# Reshaping a nanobody against a DUF3795 domain-containing protein

The surface that this nanobody covered on its target, a DUF3795 domain-containing protein, was mostly helical, with loops alongside. It mixed charged lysines and glutamates with nonpolar side chains such as isoleucine.

Target sequence: MNNICIAPCGVICDICLGYQREKNKCVGCLSTGNKPYHCTVCSIKSCAEKKGNEELLCYDCNKFPCRRIKNLDKRYTLKYGESPIQNLNKIKEIGLQHFIEIEKKKWRCNKCGQLFCVHRELCLNCGNKNEHFPKIIN

Starting nanobody: QVQLVESGGGLVQPGRSLRLSCAASGYISSSSDSAWYRQAPGKQRELVASIFSNGNSYYADSVKGRFTISRDNGKNTVYLQMNSLKPEDTAVYYCNVYNPRYWGQGTQVTVSS

Co-folded model of the target and the binder:
């Protein structure tokens, strides 16, 4: 049952620190409940082009990739080496089910089997190195 | 900008092996994921295998146990070792890298008596 949660903008909730932590736990972008403040006022989720359907994935928008999504993608790539735009493109190409299967394999910690956190250099469970995290020189 | 060039395709008999190579012409981040896709005539392009920056890999069920994806970062090259080839493996094989996204031109693999 543990399907990976994908935000409309292409961010994967299951590898997010807020989702993985025990204290002040985020319930996921599309679920009702506790979230970091910036997620409660997210201009991408509440975008007028979605016409009230907050669950609509941004690749279905005629303006995709728009300025808001490009700005998010640039920050996420620079800080964490992860591209929400490319996640959305991959979902469009291979379907959500196959995307989830692939991302579970990608983010699985080689040592303990739990998911790495996109925001951290080390597995939160066992401390194994997260090779997906950007290196300063590279 | 990076260009990807596939090689190693060809016509082979069932049960034989081929090794595909995908060489990159420019810088590719060590944190990039790489993949092989294939497309048979009249069918949708499908993911065959992926290799991630941490060495984890993914294989489609139809090729699991027969195909192996690998990467040589020193040569900017990704490989697909294809063993025990079957006629249903006949397709154009494309390599792909992510972040940023690049595609190769494809290499034909034909498995036929």
């Amino acid at each position: 049952m543990n399907n990976i949660c994908i935000a409309p903008c292409g961010v994967i909730c299951d590898i997010c620190l807020g989702y993985q932590r025990e204290k002040n736990k985020c319930v996921g972008c599309l679920s009702t409940g506790n979230k970091p403040y910036h997620c409660t006022v997210c201009s991408i989720k509440s975008c007028a082009e979605k016409k009230g359907n907050e669950e609509l994935l941004c690749y279905d928008c005629n303006k995709f990739p728009c300025r808001r999504i490009k700005n998010l993608d640039k920050r996420y790539t620079l800080k964490y080496g992860e591209s929400p735009i490319q996640n959305l493109n991959k979902i469009k190409e291979i379907g959500l089910q196959h995307f989830i299967e692939i991302e579970k394999k990608k983010w699985r910690c080689n040592k303990c089997g739990q998911l790495f956190c996109v925001h951290r250099e080390l597995c939160l469970n066992c401390g194994n190195k997260n090779e997906h995290f950007p290196k300063i020189i590279n | 900008q990076v260009q990807l060039v596939e090689s190693g395709g060809g016509l082979v008999q069932p049960g034989r092996s081929l090794r595909l190579s995908c060489a990159a012409s420019g810088y590719i981040s060590s944190s990039s994921d790489s993949a092989w896709y294939r497309q048979a005539p009249g069918k949708q392009r499908e993911l065959v295998a992926s290799i991630f920056s941490n060495g984890n890999s993914y294989y489609a069920d139809s090729v699991k146990g027969r195909f192996t994806i690998s990467r040589d970062n020193g040569k900017n090259t990704v490989y697909l070792q294809m063993n025990s080839l079957k006629p249903e493996d006949t397709a154009v094989y494309y390599c792909n890298v992510y972040n940023p996204r690049y595609w190769g031109q494809g290499t034909q693999v034909t498995v036929s008596s």

All structures and outcomes here were computed, so each verdict reflects a prediction rather than a measurement. Residues are numbered sequentially along each chain, not by an antibody scheme.

In the starting model, the binder's CDR1 formed a salt bridge from D33 to target K106. In CDR2, F52 and Y58 lay against target I102 and K105, while S53 and N54 met the target loop bearing E131 and H132. In CDR3, Y98 rested on target K90, and R101 paired with target E93.

Step 1. The CDR2 substitutions F52→Y + Y58→G were expected to reduce affinity, and the starting design remained the running best. Both original rings had covered target I102 and K105, and binder Y58 had also hydrogen-bonded to target E101. The variant could not be placed reliably. Losing a whole ring to glycine was a plausible cause, although the added hydroxyl at position 52 was not tested separately.

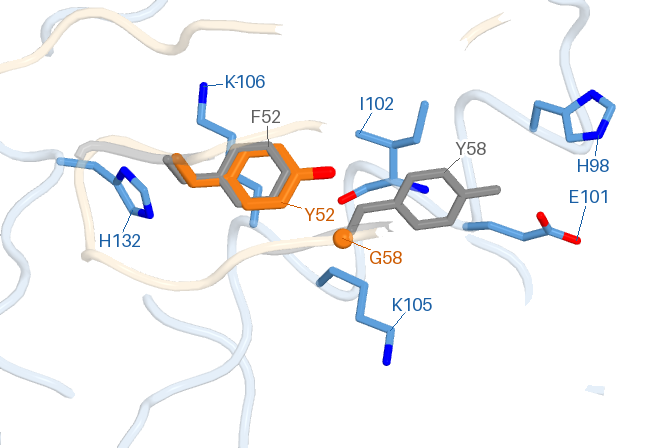
F52→Y + Y58→G is overlaid on the earlier pose near target E101, I102 and K105, with old side chains gray, new ones orange and target residues blue. The close-ups each come from a single predicted structure, whose polar contacts are dashed; the text goes by what most predictions agree on, which may be fewer bonds.

Step 2. With N54→D + Y98→N + R101→E, the modelled interface deteriorated, and the variant was discarded. Binder N54 had touched target E131, and binder R101 had paired with target E93, so both new acids risked repulsion. Asparagine also offered less surface than tyrosine to target K90. No dependable pose emerged to distinguish these explanations.

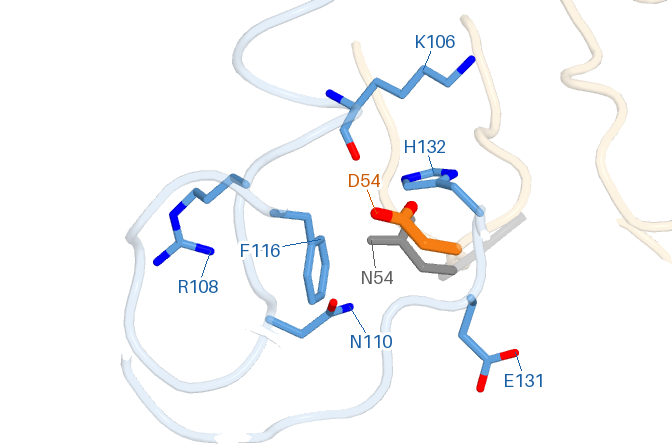
N54→D is superimposed on the earlier pose beside target N110, E131 and H132.

Step 3. S32→Q + N54→G + Y58→W was expected to enhance affinity, and the variant became the running best. Binder W58 gave up the tyrosine's hydrogen bond to target E101 but kept contact with I102 and K105, whose hydrocarbon portions may suit a broad ring. Binder G54 made a backbone hydrogen bond to target H132 in place of one to N110. Position 32, in CDR1, had no lasting contact before or after. Elsewhere, binder Y37 gained a hydrogen bond to target E93 and binder Y98 bonded to the backbone of target Q86 and N87, while CDR2 lost bonds to the backbone of target E131 and R108. No single substitution could be credited.

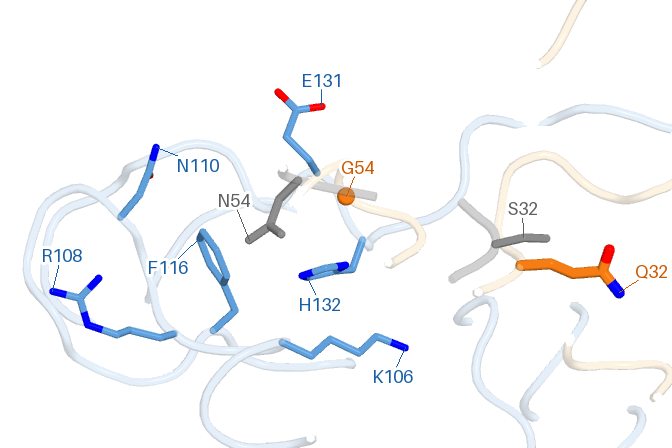
N54→G and S32→Q are shown with target N110, E131 and H132.

Step 4. After G54→K + R101→L, the modelled interface deteriorated sharply, so neither substitution was kept. Leucine could not reproduce the salt bridge from binder R101 to target E93. Lysine added bulk and positive charge where glycine had bonded to target H132. Either might explain why the variant lacked a credible pose.

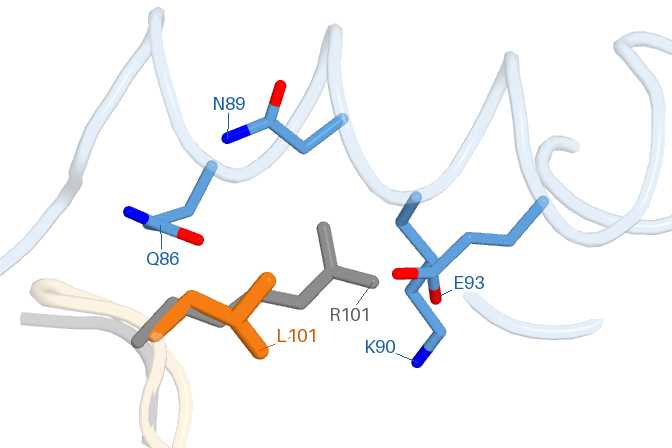
R101→L is laid onto the earlier pose near target Q86, N89 and E93.

Step 5. G54→N + Y98→F left predicted affinity about the same, and the running best stood. Binder N54 exchanged the bond to target H132 for bonds to K106 and N110. Binder F98 still lay against target K90 but lost the hydrogen bonds to Q86 and N87. Unless opposing effects cancelled, neither the glycine nor the tyrosine hydroxyl was essential here.

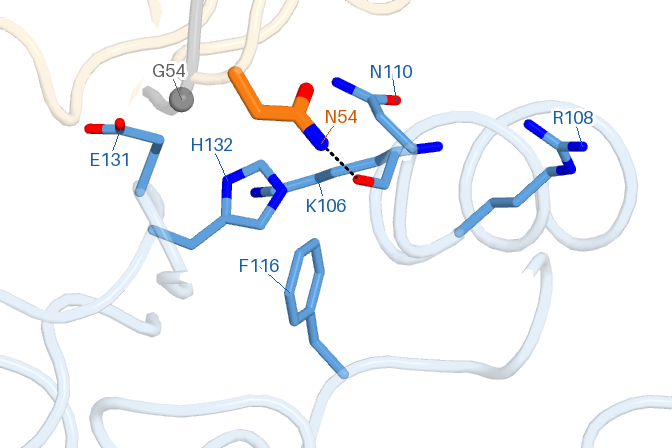
G54→N is shown among target K106, N110, E131 and H132.

Step 6. The pair D33→Y + S50→T was expected to hurt badly and was dropped. Binder D33 had formed a salt bridge with target K106, whereas S50, in CDR2, had only grazed target K90. Replacing a small acid with a bulky neutral ring seemed the likelier cause, but the new pose was too uncertain to confirm this.

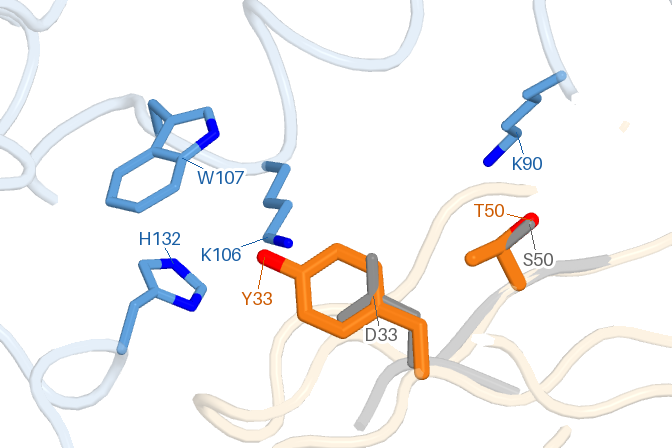
D33→Y + S50→T is overlaid on the earlier pose by target K90 and K106.

Step 7. S30→F + Y98→K was expected to reduce affinity greatly and was not carried forward. Binder S30, in CDR1, had made no persistent contact, but Y98 had lain against target Q86 and K90. No reliable pose was found. Lysine probably sacrificed that packing while bringing a like charge toward target K90, which would fit the earlier tolerance of phenylalanine.

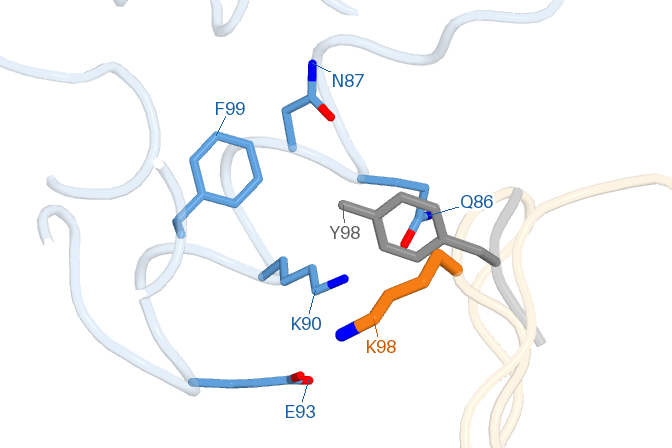
Y98→K is set on the earlier pose beside target Q86, N87 and K90.

Step 8. The modelled interface deteriorated severely with S53→H + G54→N + S57→T, all in CDR2, and the running best was unchanged. Binder S53 and G54 had both hydrogen-bonded to target H132, while binder S57 had scarcely reached target K105. Since asparagine at 54 had been tolerated in step 5, crowding by the larger histidine was a reasonable guess, though the variant's contacts could not be established.

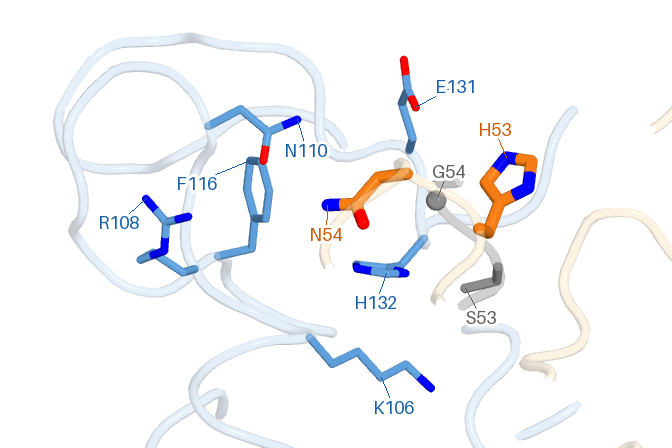
S53→H and G54→N are shown near target E131 and H132.

Step 9. With S31→W + S53→G, the modelled interface improved greatly, giving a new running best. Binder S31, in CDR1, had made no stable contact, whereas tryptophan spread across target T77, G81 and S83, small residues that can let a flat ring approach closely. Binder G53 lost the serine's hydrogen bond to target H132 and only brushed that residue. The pose shifted: binder D33 gained packing and hydrogen bonds with target Q86, while the bonds that binder Y37 and Y98 had acquired in step 3 disappeared. The new aromatic contact probably contributed, although glycine may have made room for the shift.

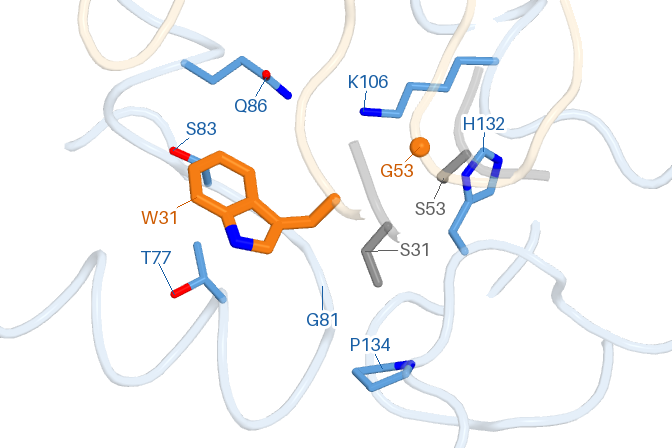
S31→W + S53→G is shown with target T77, G81, S83 and H132.

Step 10. F52→R + S57→G + N99→T was expected to hurt considerably and was rejected. Binder F52 had covered target I102 and K106, and N99, in CDR3, had hydrogen-bonded to target D73 and S83. The nanobody now adopted a different pose, with R52 against target Y59 and salt-bridged to target D60. Binder T99 hardly reached target E55, and binder G57 had no consistent partner. The new contacts apparently did not compensate for the old ones.

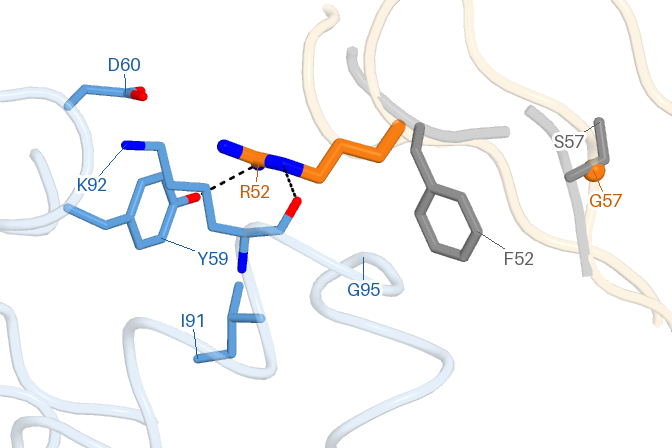
F52→R and S57→G are shown near target Y59, D60 and K92, with the old binder laid onto the new pose.

Step 11. D33→S + N56→D + S57→K was expected to reduce affinity steeply, so the step 9 design was retained. In that design, binder D33 bridged target K90 and K106, and N56, in CDR2, hydrogen-bonded to the backbone of target K105 and K106. Serine lacks the charge for those salt bridges, and an aspartate side chain cannot donate a hydrogen bond as asparagine can. Binder K57 might also have repelled target K105. Without a trustworthy pose, these remained inferences.

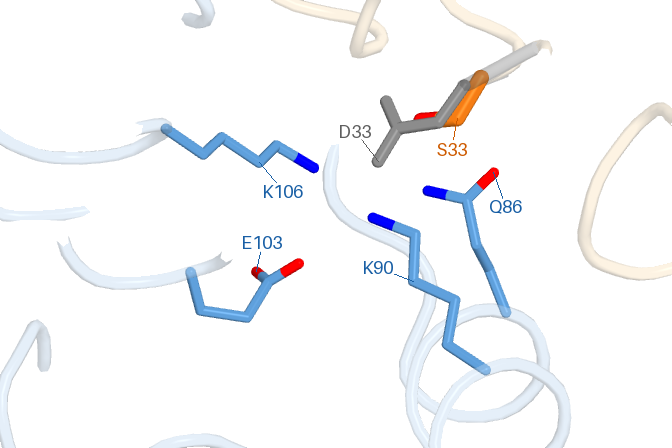
D33→S is superimposed on the earlier pose among target Q86, K90, E103 and K106.

Step 12. Under D33→R + F52→R + G54→W, the modelled interface deteriorated markedly, and the variant was set aside. No convincing pose formed. Both arginines brought positive charge to positions that had touched target K106, probably making that region repulsive. Tryptophan may also have been too large for the glycine's place beside target H132.

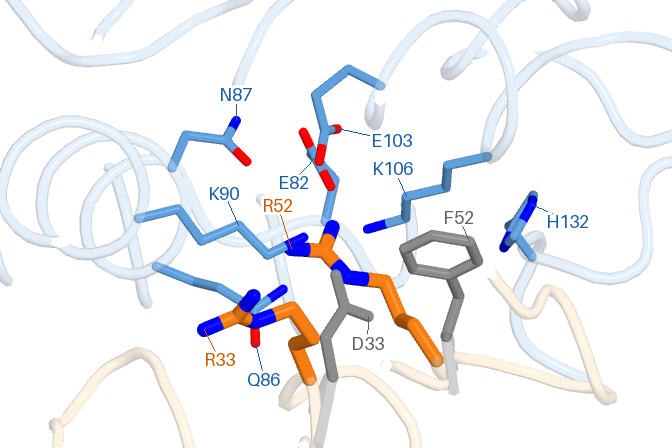
D33→R and F52→R are overlaid on the earlier pose near target K90, E103 and K106.

Step 13. S57→T + W58→Y was expected to make little difference and was not adopted. Binder Y58 preserved the packing against target I102 and K105 and hydrogen-bonded to target H98, which tryptophan had leaned on. Position 57 lost only a marginal contact with target K105. Either aromatic ring therefore seemed adequate at 58.

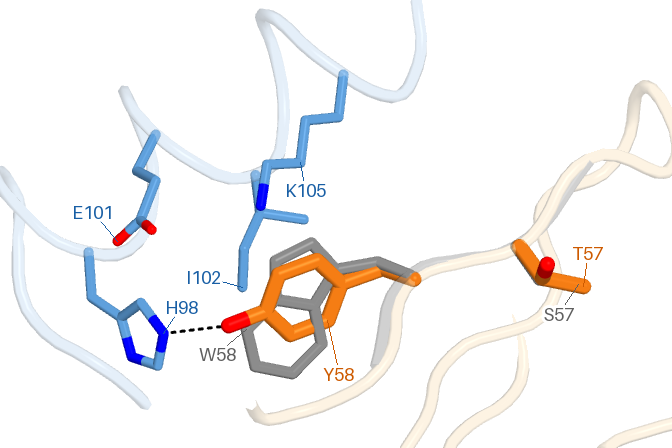
S57→T + W58→Y is shown beside target H98, I102 and K105.

Step 14. The combination D33→E + F52→P + Y98→F was expected to hurt severely, leaving the running best in place. The variant had no well-defined pose. Glutamate kept the charge but may have been too long to fit among target Q86, K90 and K106. Proline removed the aromatic ring from target I102 and could have distorted CDR2. Phenylalanine at 98 had been tolerated, but before the shift that laid binder Y98 along target Q86, N89, K90 and E93.

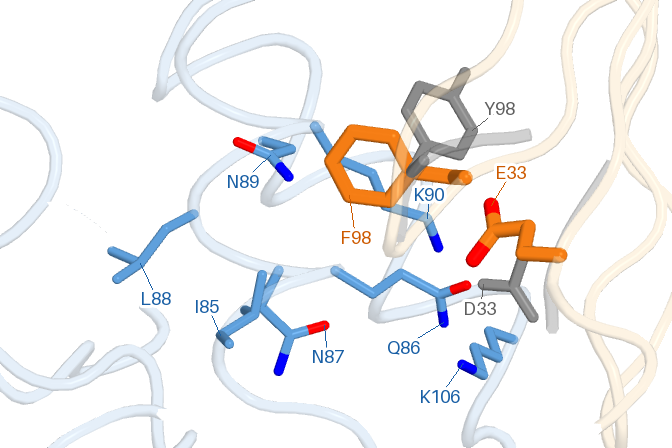
D33→E and Y98→F are laid onto the earlier pose near target Q86, N89, K90 and K106.

Step 15. W31→S + W58→Y was expected to reduce affinity greatly and was not kept. Serine could not span target T77, G81 and S83, and the variant could not be positioned with confidence. Because tyrosine at 58 had maintained contact with target I102 and K105 in step 13, the loss of binder W31 was the likelier cause.

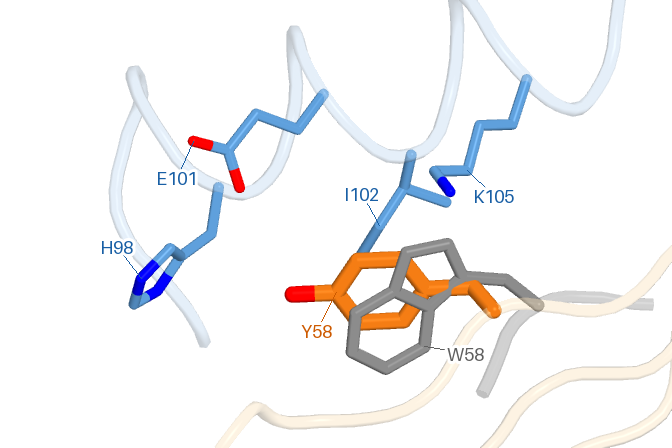
W58→Y is shown with target H98, E101, I102 and K105.

The best design overall came from step 9 and carried S31→W + S32→Q + S53→G + N54→G + Y58→W. Its interface was modelled with confidence and was greatly improved over the start.

Final sequence: QVQLVESGGGLVQPGRSLRLSCAASGYISSWQDSAWYRQAPGKQRELVASIFGGGNSWYADSVKGRFTISRDNGKNTVYLQMNSLKPEDTAVYYCNVYNPRYWGQGTQVTVSS

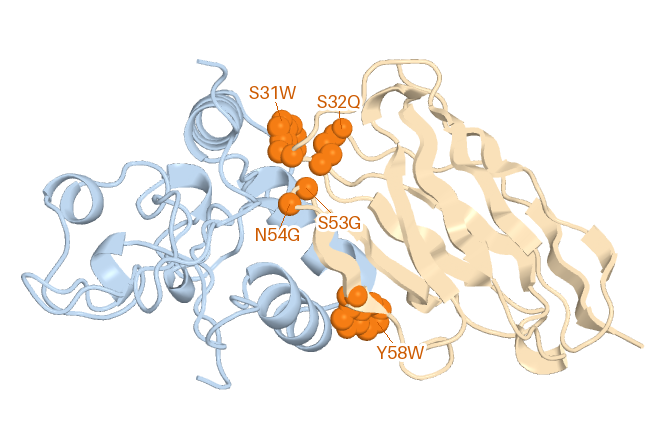
The whole final complex is shown with the target pale blue, the binder pale orange and side chains that differ from the start as orange spheres.

Against this target, the predictions favored aromatic packing combined with complementary charges. The binder's rings were tryptophan at 31 over target T77, G81 and S83, phenylalanine at 52 and tryptophan or tyrosine at 58 around target I102, and an aromatic residue at 98 along target K90. The favored charges were aspartate at 33, facing target K90 and K106, and arginine at 101, joining framework R45 at target E93. Asparagines at binder 56 and 99 supplied hydrogen bonds, and compact residues at 53 and 54 suited the loop around target H132.

Because substitutions always came in groups, the cautions are inferences. The predictions disfavored stripping away those rings, adding bulk at binder 53 or 54, replacing binder D33 or R101, and placing like charges opposite the target's lysines and glutamates.